# Shaping a minibinder for a halobacterial DUF433 protein

The target is a DUF433 domain-containing protein from Halobacteria, and the sequence here may be just one domain of it.

Target: MSSTVQIVKTPDILHGKPRVEGTRVGVLQVGELVRQRQWSISEVADQLGLDDAQVRAATEYYDEHPELMDTLRAQKEARKRSVTQQSQAE

The site spans target loops bearing L14, H15, K17 and R24, helical surfaces around Q29 and Q47, and a helix running from K76 to Q88.

Our 91-residue minibinder starts as: QSLEEYLEEYFEDGDEEEAEIIVKVVIKKGFTLEDLEKLIKERGYDYALQYLAVAFYKYYKKNGDKEKAEKALKIIEKYSKYNYKKELGEQ

Predicted starting complex, target first:
């Protein structure tokens, strides 16, 4: 019997965003490093405390769900704008 | 959304760009490298805190504060479990 890497969504963890099961590492973060920053699988695994299979599974999910990744990315950009405005108000 | 609420979201899934924004804000509010080290001891050094520590280093290096840049680098070296040189992104 072998283990397989699962991508899961849990409402109370990362607000339900897809993550590597057993970790708090989100799929978006992994996929951005692999696909946008073009890091190797092993480099991302070392950086995030994952093994290569976990990085591959997250990257596959990222590739297969481009509309979700776009939504999550837009949410993060809005968050960045919000904190910038908060700092200027103070 | 308050700064405190943003920081909790950052510690969940923050990225390198967000860390660079945060550093500018918290330095203006008086957050120091001693405060960073305390935070590391309280929360544990993970990739989000590594991004933040690297962002402190880059900020001080860009602003010509060699003493604080060196201190930030020593904090990274002391706590890092991972290859951080790629994140430094320089020379």
């Amino acid at each position: 019997m072998s283990s397989t890497v699962q991508i899961v969504k849990t409402p109370d963890i990362l607000h339900g965003k897809p993550r590597v099961e057993g970790t708090r590492v989100g799929v978006l973060q992994v996929g951005e490093l692999v696909r946008q920053r073009q890091w190797s699988i092993s480099e991302v695994a070392d950086q995030l405390g994952l093994d290569d299979a976990q990085v591959r599974a997250a990257t596959e999910y990222y590739d297969e769900h481009p509309e979700l990744m776009d939504t999550l990315r837009a949410q993060k950009e809005a968050r960045k704008r919000s904190v910038t405005q908060q700092s200027q108000a103070e | 959304q308050s700064l405190e609420e943003y920081l909790e979201e950052y510690f969940e899934d923050g990225d390198e760009e967000e860390a660079e924004i945060i550093v500018k804000v918290v330095i203006k509010k008086g957050f120091t490298l001693e405060d960073l080290e305390k935070l590391i001891k309280e929360r544990g050094y993970d990739y989000a805190l590594q991004y933040l520590a690297v962002a402190f280093y880059k900020y001080y290096k860009k602003n010509g504060d060699k003493e604080k840049a060196e201190k930030a680098l020593k904090i990274i070296e002391k706590y890092s479990k991972y290859n951080y040189k790629k994140e430094l992104g320089e020379q």

All structures and binding effects here come from computation rather than experiment. Each mutant is built from and compared with the reference, the best design so far.

## 1. Binder positions 1, 3 and 13

Q: What happens with Q to T at position 1, L to F at 3 and D to K at 13?

A: The mutant scores below the reference and cannot be placed reliably. Binder Q1 and L3 only grazed the target, but loop residue D13 formed salt bridges with target K17 and R79. A lysine there may be repelled, though it is not tested alone.

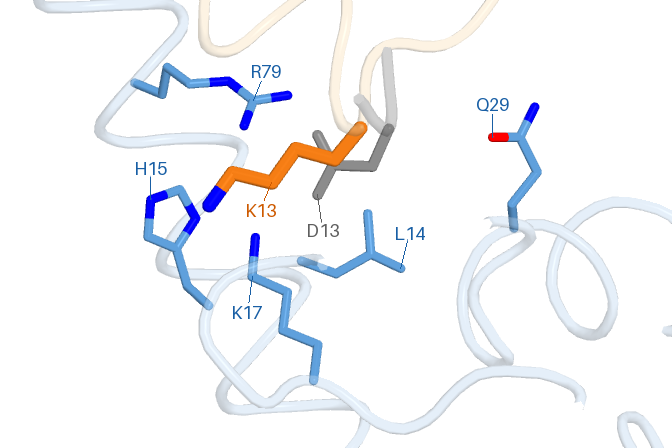
D to K at 13, overlaid on the earlier pose near target K17 and R79, with the old side chain gray, the new orange and target residues blue. Only one of the repeated predictions is pictured each time, with dashes for its possible hydrogen bonds; only those that persist from model to model count as bonds in the text.

## 2. Binder positions 12 and 13

Q: How about E to Y at position 12 and D to E at 13, both in a loop?

A: The ranking is about level, so the reference stays. Binder Y12 trades a salt bridge with target R24 for a hydrogen bond and lies against target I13 and L14. Binder E13 keeps both of the aspartate's salt bridges. Gains and losses may cancel.

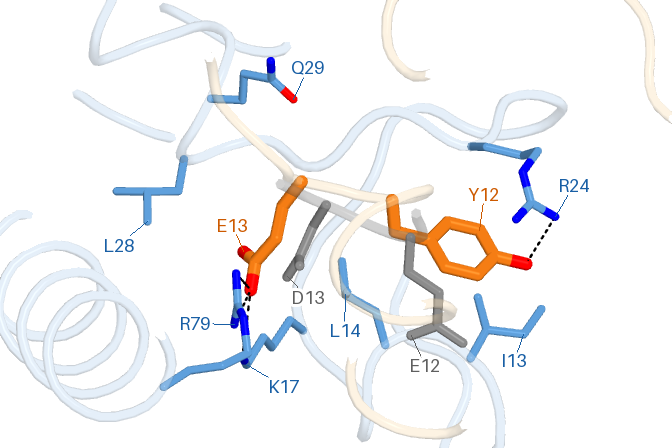
E to Y at 12 and D to E at 13, with target L14, K17, R24 and R79.

## 3. Binder positions 12, 17 and 83

Q: Where does E to H at position 12 lead, with E to D at 17 and N to D at 83?

A: It ranks lower, with no trustworthy pose. Binder E12 had paired with target R24, and E17 in helix 2 with target K80. Mostly neutral histidine and shorter aspartate might weaken those pairs.

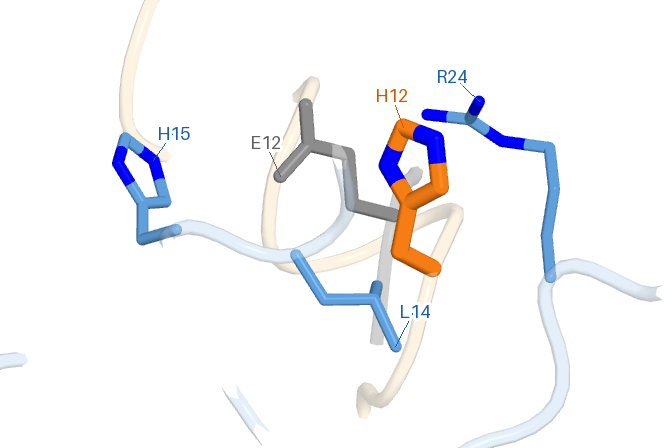
E to H at 12, beside target L14, H15 and R24.

## 4. Binder positions 6 and 50

Q: What follows from Y to I at position 6, in helix 1, and Q to L at 50, in helix 4?

A: The score hardly moves, and neither is kept. Binder Y6 rested on target R79 and V83, whereas isoleucine just brushes Q86. Position 50 loses a marginal contact. The ring's packing seems dispensable in this design.

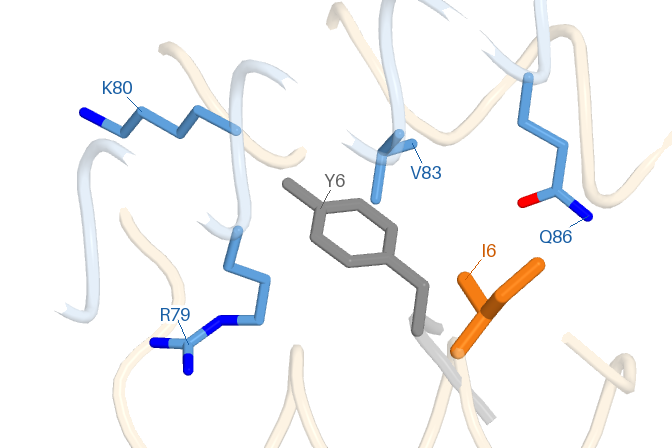
Y to I at 6, facing target R79, V83 and Q86.

## 5. Binder positions 15, 16 and 17

Q: Suppose we make D to N at position 15, E to Y at 16 and E to W at 17?

A: This is expected to hurt, and the pose becomes uncertain. These acids, where the loop enters helix 2, formed salt bridges with target K76, K80 and R37. Neutral replacements probably leave those charges without partners.

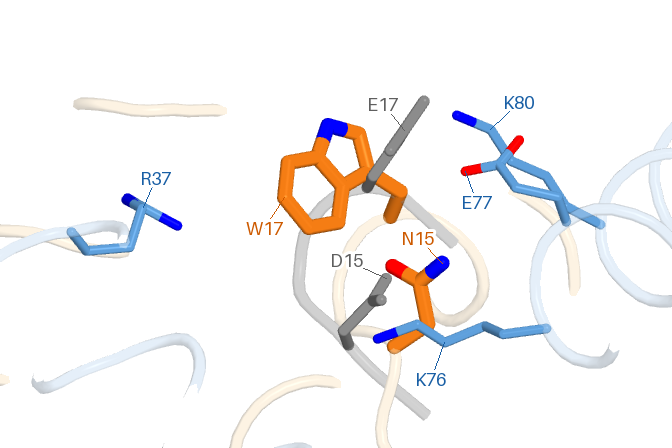
D to N at 15 and E to W at 17, near target R37, K76 and K80.

## 6. Binder positions 12, 18 and 21

Q: What comes of E to Y at position 12, E to L at 18 and I to L at 21?

A: The mutant scores far above the reference and replaces it. Binder Y12 lies against target L14 and H15 and hydrogen-bonds to K17 and R79. In helix 2, binder L18 gives up a salt bridge to target R79 but, like L21, touches K80, whose hydrocarbon stem can suit leucine. Binder Y6 gains a hydrogen bond to target Q86. Since Y12 brought no gain in mutant 2, its benefit may depend on its neighbours.

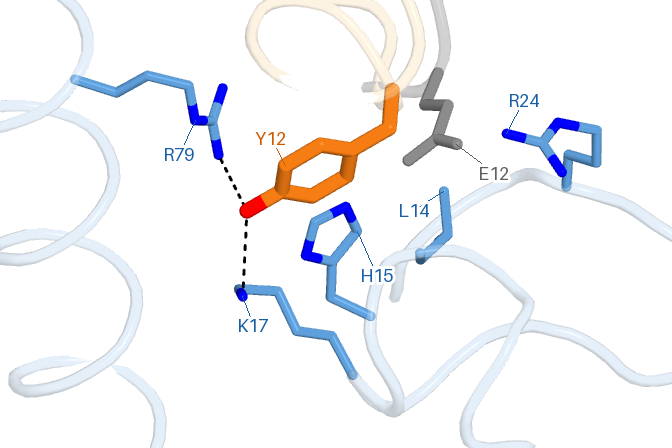
E to Y at 12, among target L14, H15, K17 and R79.

## 7. Binder positions 8, 12 and 51

Q: How do E to H at position 8, Y to L at 12 and Y to Q at 51 fare?

A: Together they rank lower. Binder L12 touches only target H15, and leucine has no hydroxyl to bond with K17 and R79. In helix 1, binder position 8 also loses a backbone hydrogen bond to target H15. Either loss could matter, while position 51 was only lightly engaged.

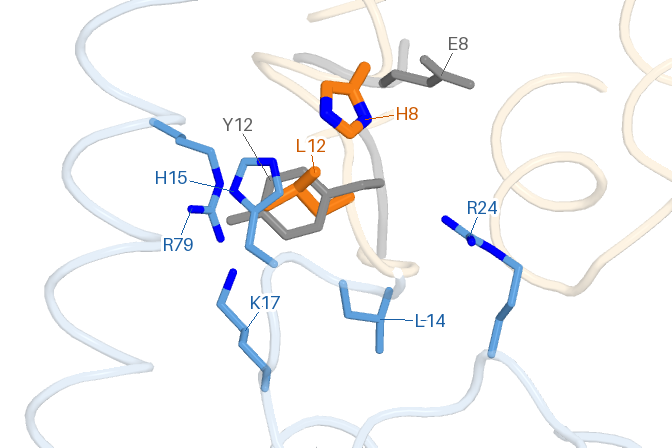
Y to L at 12 and E to H at 8, near target H15, K17 and R79.

## 8. Binder positions 10, 12 and 18

Q: And Y to F at position 10, Y to Q at 12 and L to E at 18?

A: The score falls far below the reference. Binder F10 in helix 1 loses touch with target V83, and Q12 retains only target L14. Binder E18 forms salt bridges with target K76 and R79, which apparently cannot offset the losses.

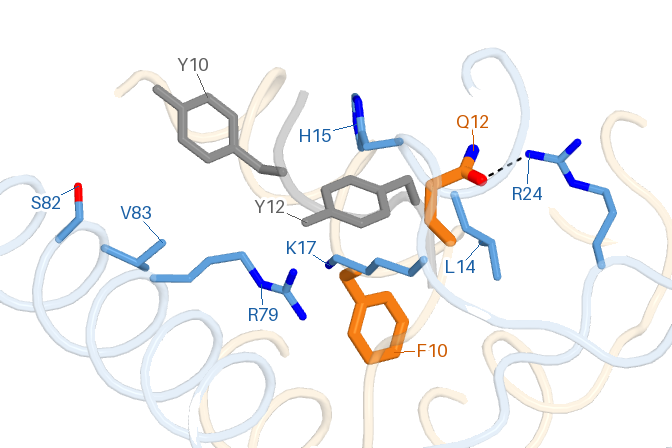
Y to F at 10 and Y to Q at 12, with target L14, R79 and V83.

## 9. Binder positions 18, 47 and 80

Q: What if L to E at position 18 comes with Y to F at 47 and S to A at 80?

A: This ranks much lower. The pose shifts, and binder F47 in helix 4 leaves target V25 and Q29 for L33, W39 and Q47. Binder E18 pairs with target R79, and position 80 stays out of contact. Two poor results with E18 hint that leucine fits better, without isolating it.

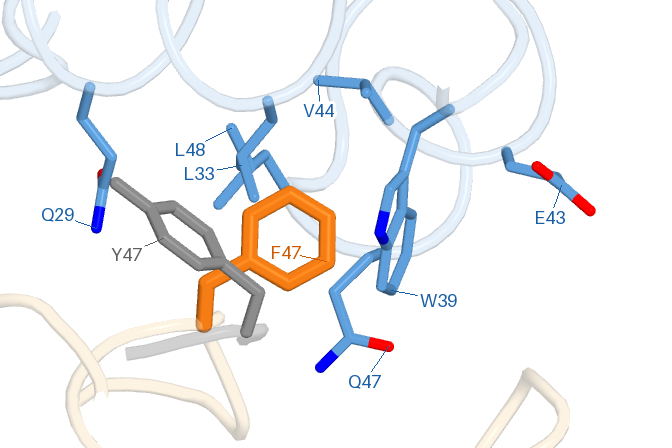
Y to F at 47, with the old binder overlaid on the new pose, near target Q29, L33, W39 and L48.

## 10. Binder positions 17, 25 and 52

Q: What do E to N at position 17, V to K at 25 and L to I at 52 do?

A: They are expected to hurt badly, and no dependable pose emerges. Binder N17 lacks the charge that paired with target K80. Further along helix 2, V25 nestled against target V83, Q86 and S87, where a long, charged lysine may fit poorly.

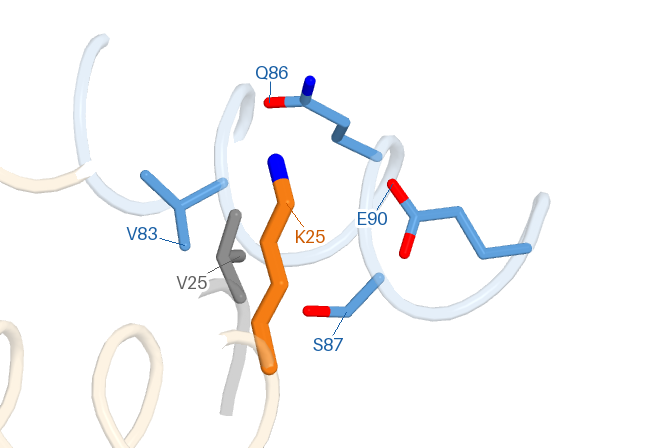
V to K at 25, beside target V83, Q86 and S87.

## 11. Binder positions 6, 43 and 47

Q: What is the effect of Y to F at position 6, R to Q at 43 and Y to F at 47?

A: The mutant scores well below the reference, a large drop. Binder F6 loses the hydrogen bond to target Q86, while F47 keeps its packing partners and position 43 has none. The missing hydroxyl at 6 is a plausible cause; when mutant 4 tolerated isoleucine there, that bond had not yet formed.

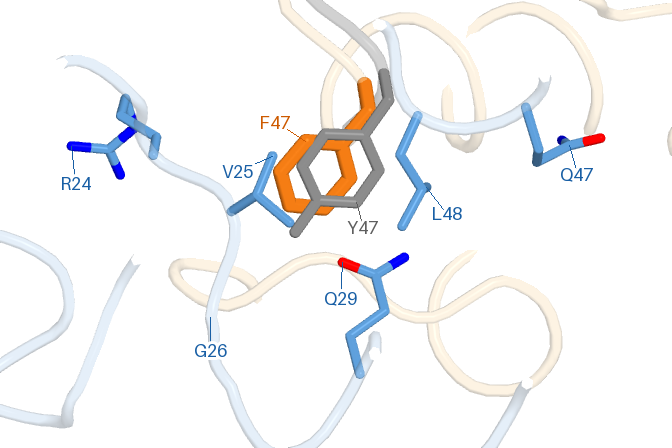
Y to F at 47, against target V25, Q29 and L48.

## 12. Binder positions 9, 13 and 47

Q: How does the design take E to K at position 9, D to E at 13 and Y to N at 47?

A: It ranks higher and becomes the reference. Binder N47 still touches target V25 and adds a hydrogen bond to Q29, so a small amide may serve better than a ring. Binder E13 keeps the salt bridge to target R79 but drops the one to K76, and K9 remains peripheral. The three share the credit.

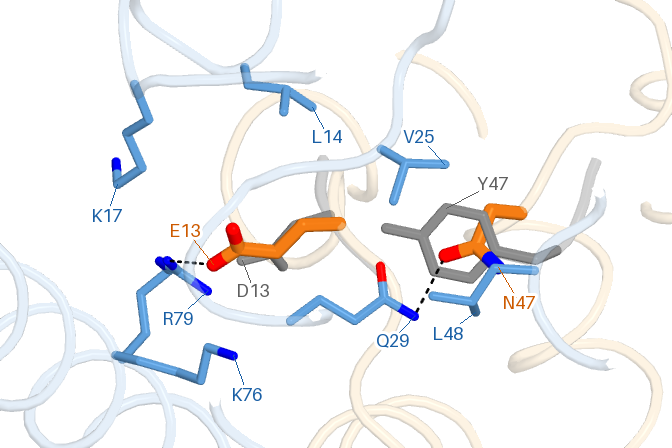
Y to N at 47 and D to E at 13, with target V25, Q29 and R79.

## 13. Binder positions 13, 18 and 86

Q: What about E to D at position 13, L to F at 18 and K to A at 86?

A: The combination is expected to hurt. Binder D13 regains target K76, and F18 spreads across target K76, R79, K80 and V83. In helix 6, however, binder A86 loses the lysine's packing with target W39 and its salt bridge to E43, which may outweigh those additions.

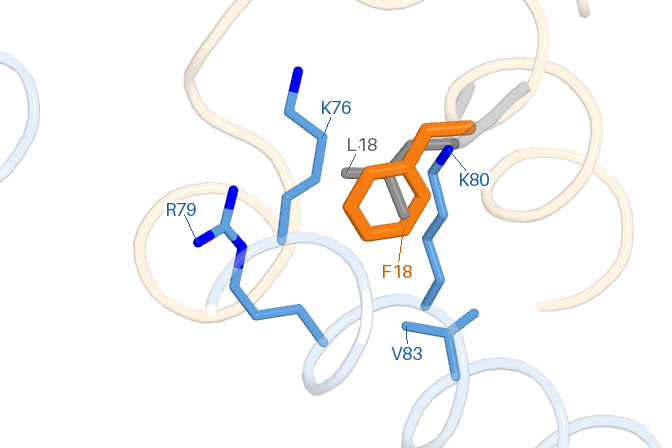
L to F at 18, facing target K76, R79, K80 and V83.

## 14. Binder positions 17, 21 and 83

Q: Where do E to D at position 17, L to R at 21 and N to D at 83 leave us?

A: Below the reference. Binder D17 keeps its salt bridge to target K80, and R21 adds a hydrogen bond to target T84. The contacts offer no clear cause, though R21 brings positive charge beside target K80, and binder D83 might be repelled by target D46.

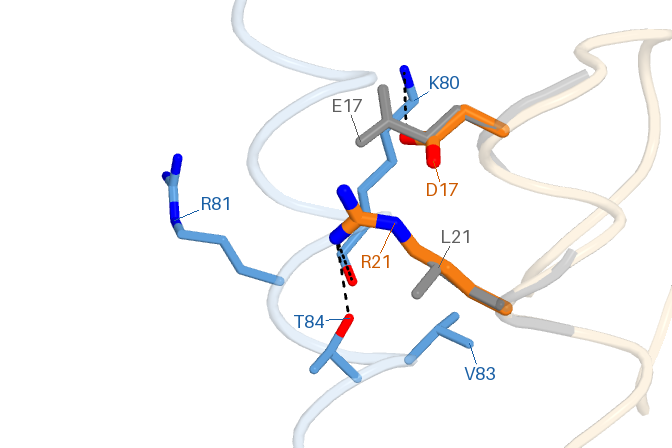
L to R at 21 and E to D at 17, near target K80 and T84.

## 15. Binder positions 29 and 51

Q: What happens after K to Q at position 29 and Y to F at 51?

A: The mutant ranks far lower. Binder K29 only skimmed the target, but Y51 in helix 4 had come to hydrogen-bond with target Q29. Phenylalanine cannot, and leans on target L48 instead, making the lost hydroxyl the likelier cause.

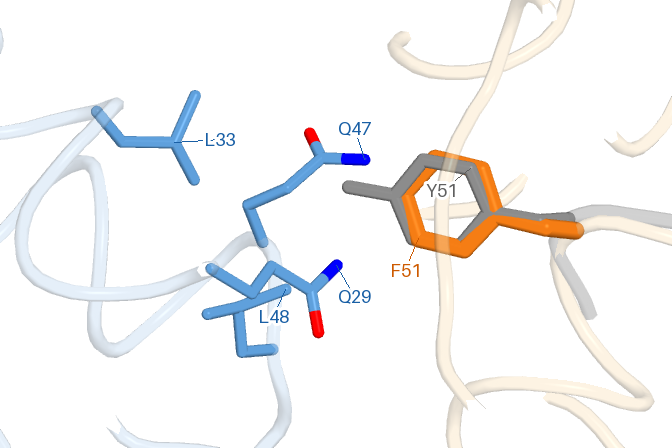
Y to F at 51, near target Q29 and L48.

## 16. Binder positions 8, 18 and 28

Q: How do E to I at position 8, L to Q at 18 and K to M at 28 compare?

A: They score far below the reference, leaving the pose in doubt. Binder K28 in helix 2 hydrogen-bonded to the backbone of target S87 and A89, which methionine's side chain cannot mimic. Polar Q18 may also suit the stem of target K80 less well.

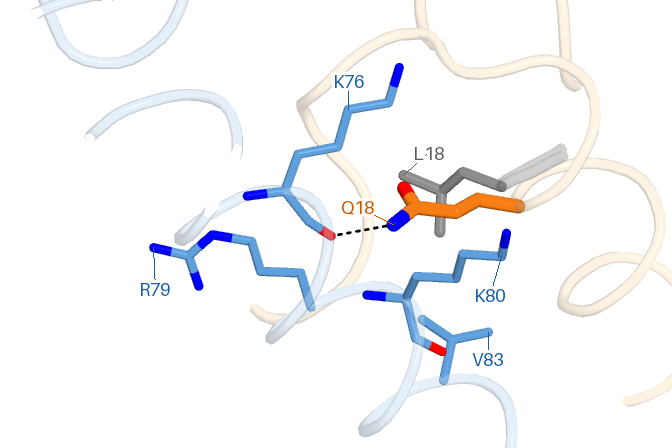
L to Q at 18, beside target K76, R79, K80 and V83.

## 17. Binder positions 10, 14 and 51

Q: What results from Y to L at position 10, G to I at 14 and Y to L at 51?

A: These are expected to hurt greatly, and no convincing pose is found. Binder Y10 hydrogen-bonded to target Q86, while Y51 and the backbone of G14 bonded to target Q29. Leucines lack the hydroxyls, and branched isoleucine may distort the loop.

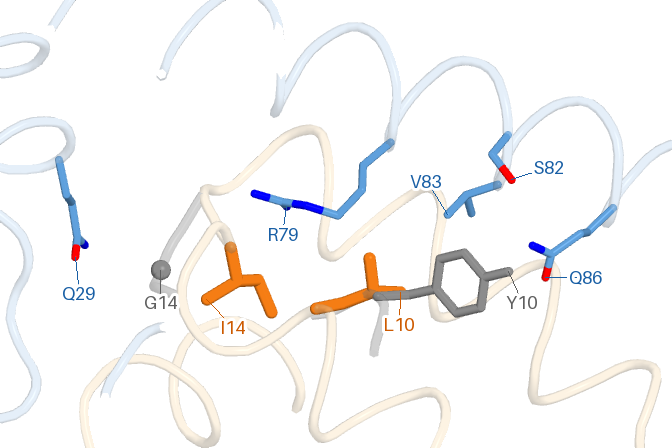
Y to L at 10 and G to I at 14, overlaid on the earlier pose near target Q29, V83 and Q86.

## 18. Binder positions 31 and 87

Q: Consider F to Y at position 31, in a loop, and E to L at 87, in helix 6. What changes?

A: The pair scores above the reference and is carried forward. Binder L87 still lies against target Q47, losing a hydrogen bond to it as binder Q50 gains one. Position 31 stays clear of the target. Shedding an acid near target E43 and D46 may help, but the contacts do not settle it.

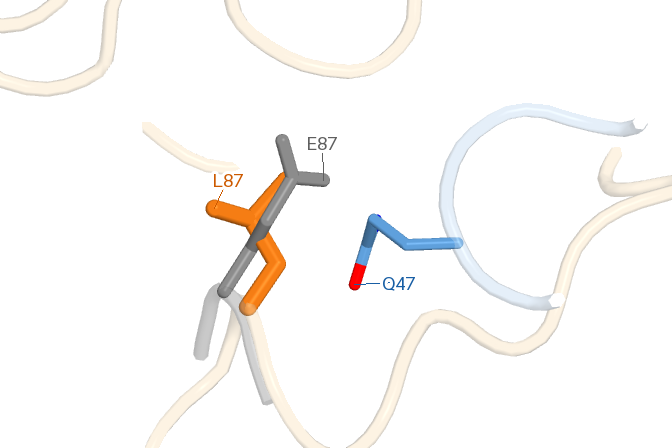
E to L at 87, next to target Q47.

## 19. Binder positions 15 and 82

Q: What do we get from D to Y at position 15 and Y to F at 82, both in loops?

A: A much lower ranking. Binder Y15 touches target K76 but forfeits the salt bridges to K76 and K80, and Y12 loses its hydrogen bond to target K17. Binder F82 keeps target L48 and G49 but loses Q47. As in mutant 5, removing the charge at 15 is a likely contributor.

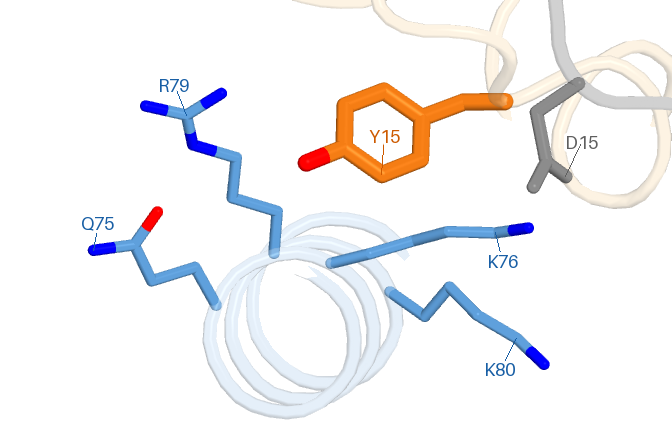
D to Y at 15, near target K76 and K80.

## What the target wants

Mutant 18 is the best design. It combines the mutations of mutants 6, 12 and 18, ranks far higher than the start and has a confidently predicted interface.

Final design: QSLEEYLEKYFYEGDEELAELIVKVVIKKGYTLEDLEKLIKERGYDNALQYLAVAFYKYYKKNGDKEKAEKALKIIEKYSKYNYKKLLGEQ

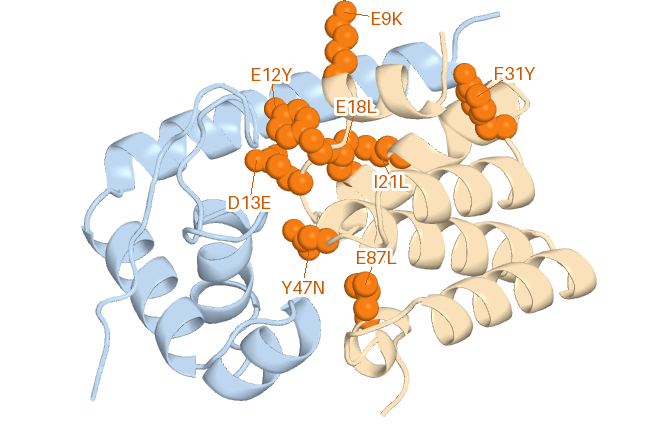
The final complex, with the target pale blue, the binder pale orange and side chains that differ from the start as orange spheres.

The predictions favor acids at binder positions 13, 15, 16 and 17, facing target R79, K76, R37 and K80. Beside them they favor aliphatic side chains, with binder L18 and L21 on target K80, and I22 and V25 on target V83.

Hydrogen bonds complete the modelled interface. Binder Y12 reaches target K17 and R79, Y6 reaches target Q86, and N47, Y51 and the G14 backbone converge on target Q29. Binder K28 holds the target backbone near S87, K86 meets target W39 and E43, and Y82 and L87 rest against target Q47.

The predictions argue against neutralizing the acids, adding positive charge opposite the target's basic residues, stripping hydroxyls from hydrogen-bonding tyrosines and adding bulk at binder position 14. Because every mutant carries several mutations, each of these single-position preferences remains an inference.